Nanobody design against a DUF4442 domain-containing protein

The target is a DUF4442 domain-containing protein from Actinomycetes, possibly a single domain of it. The site spans several strands and neighbouring loops, mixing charged and hydrophobic side chains.

Target sequence: MAATVPMAATLSIEFLETTAEHAVARLPDRPAYHNHVGGPHAGAMFTLAETASGAVVLAAFADRLSQAVPLAVRAEIGYRKLAMGPVTATARLGRPAADVIAELDRGERPEFPVTVAIRREDGAVTGEMSIVWTLRPNG

Starting nanobody: EVQLQASGGGLVQAGGSLRLSCAASRSLRNFEEVGWYRQAPGKQRELVASIFSDGGKIYPDSVKGRFAISRDNAENTVYLQMNSLKPEDTAVYYCNTLDVSFNDFWGQGTQVTVSS

Numbering is sequential along each chain rather than following an antibody scheme. All structures and changes in binding are computed, not measured.

In the starting design, the first lead, CDR1 forms salt bridges with target Arg92 and Arg119. CDR2 lies around target His22, CDR3 covers the strand from Thr115 to Arg119, and the framework meets the target loop at Asp122 and Gly123.

1. Phe102Ile is expected to help. In CDR3, the ring lay against target Thr115, Val116, Ala117 and Glu128. Isoleucine keeps the latter two, reaches Val125 and makes a backbone hydrogen bond to Arg80. Binder Tyr37 also gains a hydrogen bond to target Arg119, and binder Asp104 meets target Val125. The smaller side chain may let the loop settle better. This becomes the current lead.

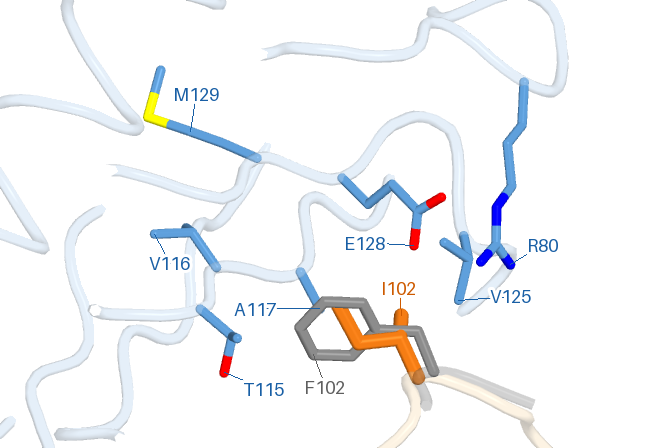
Phe102Ile near target Arg80, Ala117, Val125 and Glu128, with the old side chain gray, the new one orange and target residues blue. The close-ups each come from a single predicted structure, whose polar contacts are dashed; a bond that most other predictions lack is treated as absent in the text.

2. Glu32Trp + Thr97Tyr + Asp104Phe is expected to hurt greatly. In CDR1, tryptophan spreads from target Arg92 onto Thr90, Ala91 and Thr115. In CDR3, Tyr97 finds no stable partner, while Phe104 merely keeps the contact with target Val125. The hydrogen bonds gained in round 1 disappear, suggesting that the added bulk disturbs the fit, though no mutation is isolated.

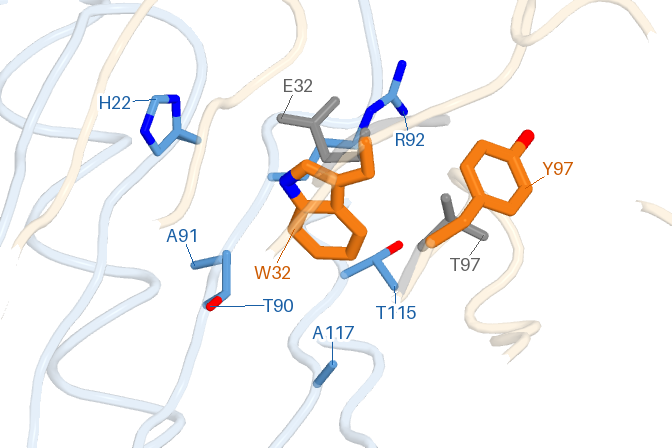
Glu32Trp and Thr97Tyr, with target Thr90, Ala91, Arg92 and Thr115.

3. With Glu32Trp + Gly56Arg + Ile58Val, binding is expected to suffer. Trp32 again covers target Thr90 to Arg92. In CDR2, Arg56 forms a salt bridge with target Glu17, which glycine only grazed, but the shorter Val58 loses target Val24 and most of its contact with Glu17. The new charge pair does not rescue the combination.

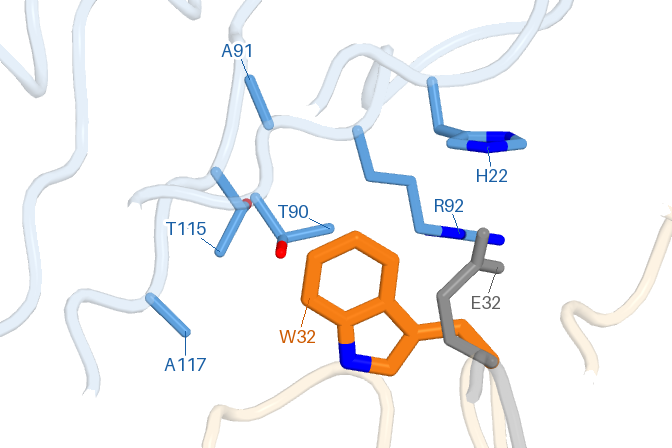
Glu32Trp, with target Thr90, Ala91 and Arg92.

4. Asp54Ala + Leu98Glu + Ser101Leu is expected to hurt severely, and the variant cannot be placed reliably on the target. Alanine cannot make the hydrogen bonds from binder Asp54 to target Thr19 and His22. Glutamate replaces a leucine that rested on target Arg119, while Ser101 only brushed target Arg80. Losing either of the firmer contacts could contribute.

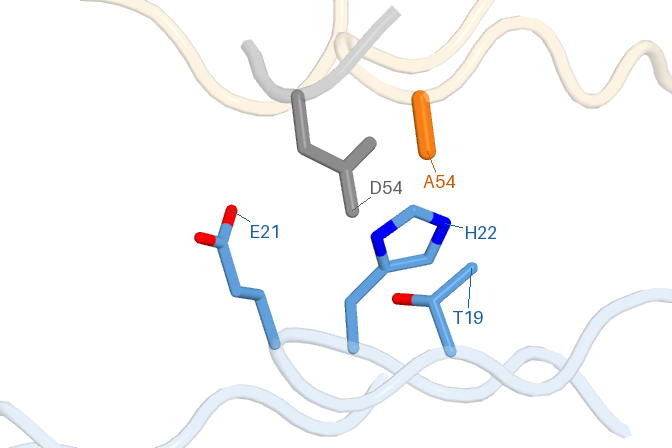
Asp54Ala, with target Thr19, Glu21 and His22.

5. Gly56Ser + Ser101Gly + Ile102Tyr is likewise expected to hurt greatly. Ser56 adds a hydrogen bond to target His22, and Gly101 stays peripheral. Tyr102 hydrogen-bonds to target Thr115 and lies along Thr115 to Ala117, much as phenylalanine did, giving up the backbone bond to Arg80. This fits a preference against rings at 102, although either glycine exchange could also alter loop shape.

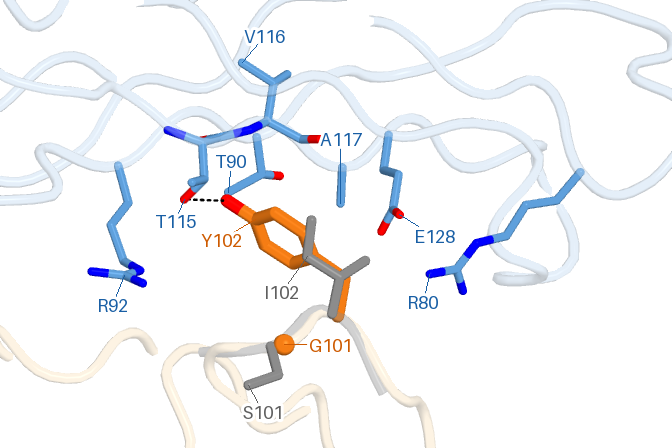
Ile102Tyr and Ser101Gly, with target Arg80, Thr115, Val116, Ala117 and Glu128.

6. For Glu33Asp + Ile58Leu + Leu98Lys, the expected harm is large, and no dependable binding position emerges. Binder Ile58 had touched target Glu17 and Val24, while Glu33 and Leu98 both engaged target Arg119. Aspartate may be too short for the salt bridge, and lysine would bring a like charge beside the arginine.

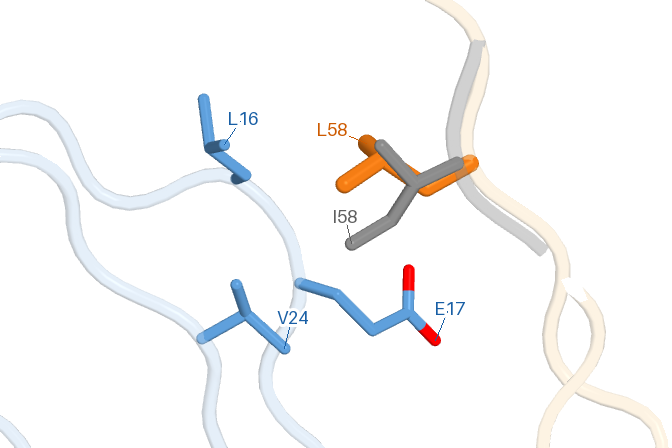
Ile58Leu laid onto the earlier design's pose, with target Leu16, Glu17 and Val24.

7. Leu98Phe is expected to hurt. The ring keeps target Arg119 and adds Ala117, but binder Val100 leaves target Arg92. Binder Glu32 now hydrogen-bonds to target His22, close to the like charge of Glu21. The larger side chain seems to gain local contact by displacing other parts of the interface.

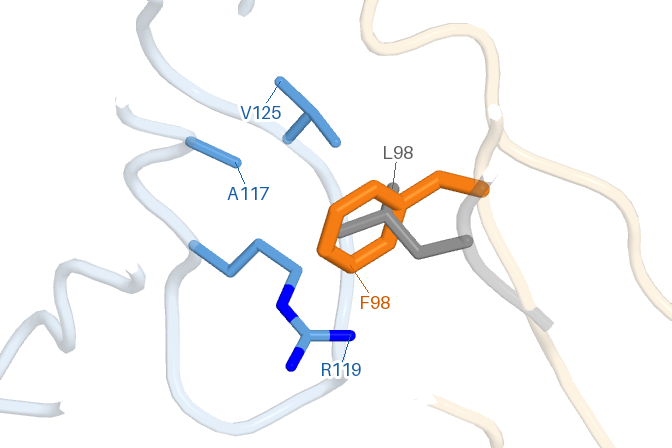
Leu98Phe, with target Ala117, Arg119 and Val125.

8. Ile58Leu alone is expected to help. The side chain moves from target Glu17 and Val24 to Leu16, and branching farther from the backbone may suit this hydrophobic partner. The result points to the other mutations as the likelier cause in round 6. Leu58 joins Ile102 in the current lead.

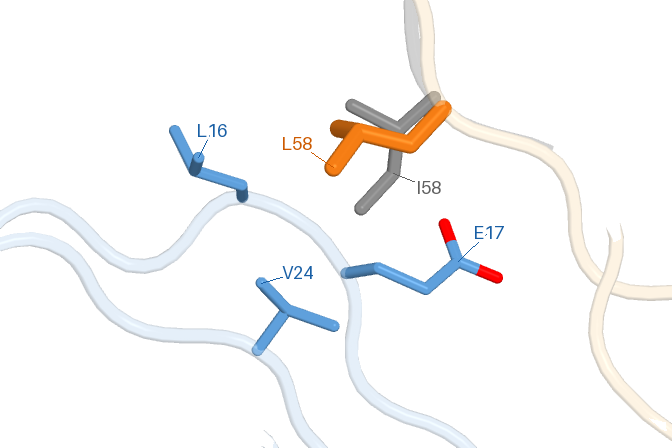
Ile58Leu, with target Leu16, Glu17 and Val24.

9. Asp54Glu is expected to hurt. The longer acid keeps the hydrogen bond to target His22 and reaches Arg92 for a salt bridge, but loses the bond to Thr19 and remains near the like-charged Glu21. Binder Val100 again leaves target Arg92. Aspartate's shorter reach apparently matters more than an extra charge pair.

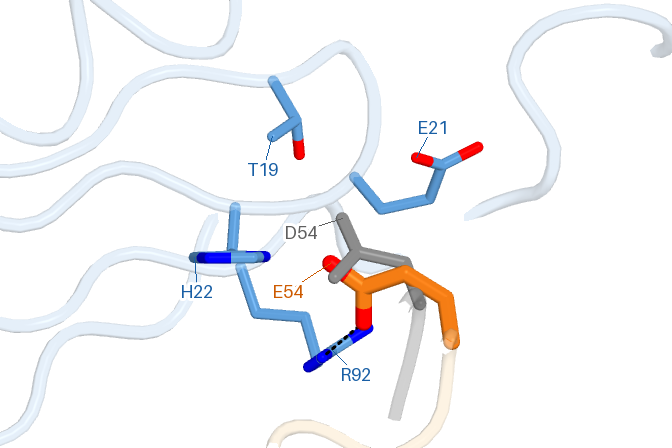
Asp54Glu, with target Thr19, Glu21, His22 and Arg92.

10. Ser101Ala is expected to make little difference. Both residues only skim target Arg80 and Glu128, so the hydroxyl probably contributes little. The current lead keeps serine.

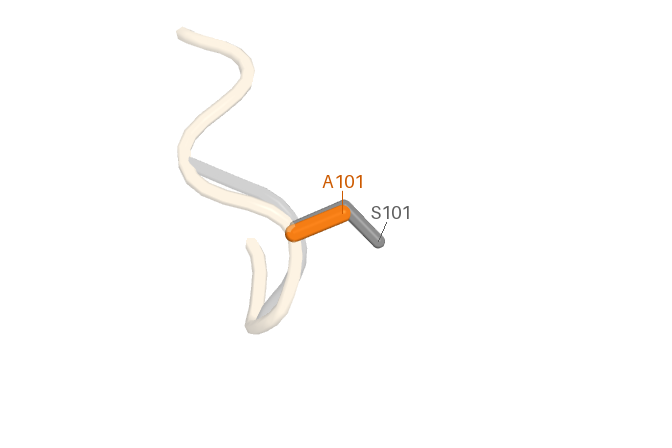
Ser101Ala, with no target residue close enough to be drawn.

11. Leu58Gln is expected to hurt. Glutamine gives up target Leu16 for a hydrogen bond to Glu17. That bond must compete with water, and it seems a poor exchange for the hydrophobic contact.

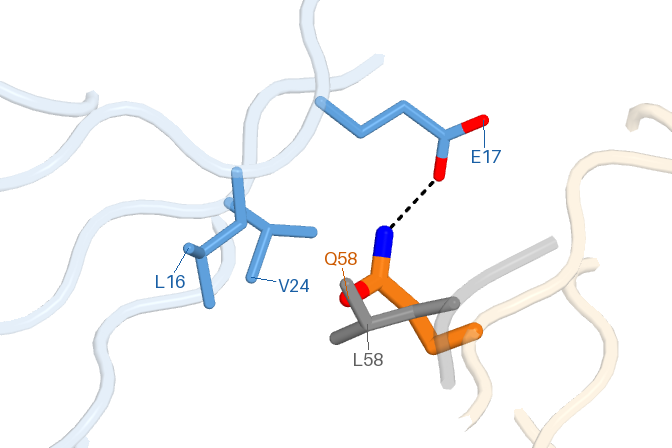
Leu58Gln, with target Leu16, Glu17 and Val24.

12. Together, Asn30Ser + Glu32Met + Val100Phe are expected to help. Position 30 has no lasting contact before or after. Met32 gives up a salt bridge to target Arg92 but lies against both it and Thr90. Phe100 rests on Arg92 as valine did, and binder Ile102 gains target Thr115. Arginine's long chain and flat head may suit nonpolar neighbours, though the credit cannot be divided. All three enter the current lead.

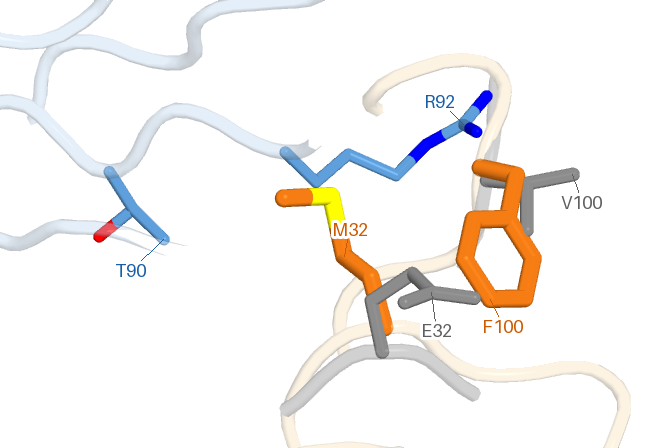
Glu32Met and Val100Phe, with target Thr90 and Arg92.

13. Phe52Met + Asp54Asn + Gly56Thr is expected to hurt badly. Met52 keeps target His22 and Thr90 but loses Val24, while Asn54 retains the hydrogen bond to His22 and drops that to Thr19. Thr56 presses on target Glu17 and His22, and binder Leu58 shifts from target Leu16 to Val24. Removing the like charge near target Glu21 apparently cannot offset this rearrangement of CDR2.

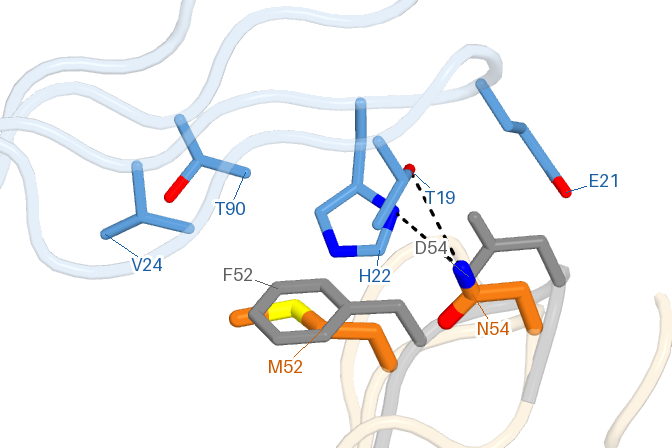
Asp54Asn and Phe52Met, with target Thr19, Glu21, His22, Val24 and Thr90.

14. On its own, Phe52Ser is expected to hurt. Serine hydrogen-bonds to target His22 but no longer reaches Val24 or Thr90. Binder Asp54 and Leu58 pick up contacts with target His22 and Val24, respectively, yet seem unable to replace the ring's broad coverage.

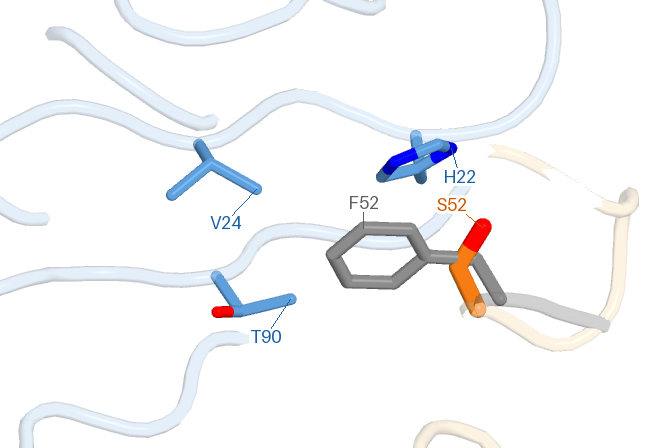
Phe52Ser, with target His22, Val24 and Thr90.

15. Leu58Tyr is expected to hurt. Tyrosine touches target Leu16 just as leucine does, so the contacts do not explain the loss. The current lead keeps leucine.

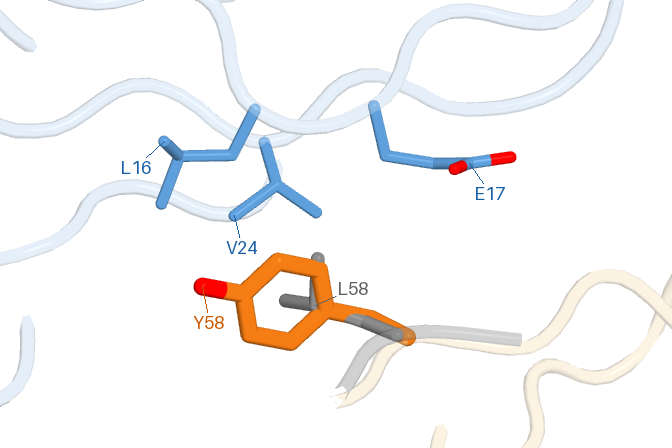
Leu58Tyr, with target Leu16, Glu17 and Val24.

The best design is that of round 12, carrying Asn30Ser + Glu32Met + Ile58Leu + Val100Phe + Phe102Ile. It is predicted to bind far better than the start, and its interface is modelled with confidence.

Final nanobody: EVQLQASGGGLVQAGGSLRLSCAASRSLRSFMEVGWYRQAPGKQRELVASIFSDGGKLYPDSVKGRFAISRDNAENTVYLQMNSLKPEDTAVYYCNTLDFSINDFWGQGTQVTVSS

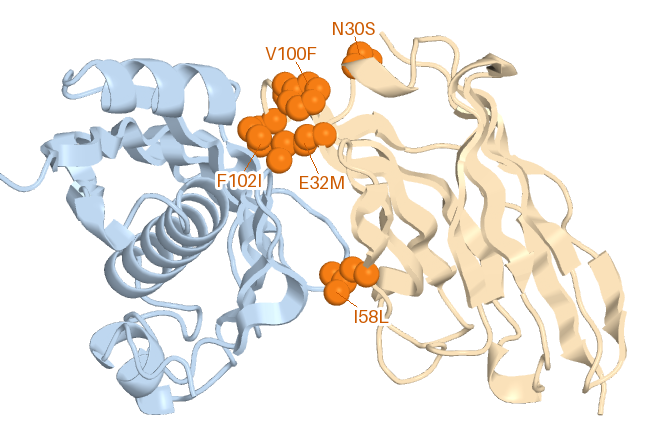
The whole final complex, with the target pale blue, the binder pale orange and the side chains that differ from the start as orange spheres.

The predictions favor a binder that surrounds the target's arginines. Target Arg119 takes a salt bridge from Glu33, hydrogen bonds from Tyr37 and Asn96, and contact from Leu98, where leucine is preferred to phenylalanine. Target Arg92 accepts nonpolar Met32 and Phe100, though these were only tested together. Binder position 102 favors isoleucine over an aromatic ring, against target Ala117 and Glu128.

In CDR2, the predictions favor an aromatic Phe52 across target His22, Val24 and Thr90, a short acidic Asp54 bonding to Thr19 and His22, and Leu58 against Leu16. Framework residues Tyr37, Gln44, Arg45 and Trp106 meet the target loop from Glu121 to Gly123, but were never varied.

The changes to avoid are extra bulk at binder positions 58 and 98, a longer acid at 54, and trading hydrophobic contact at 52 or 58 for a hydrogen bond. Tryptophan at 32, replacements for Gly56 and charges at 98 also merit caution, although they appeared only in combinations.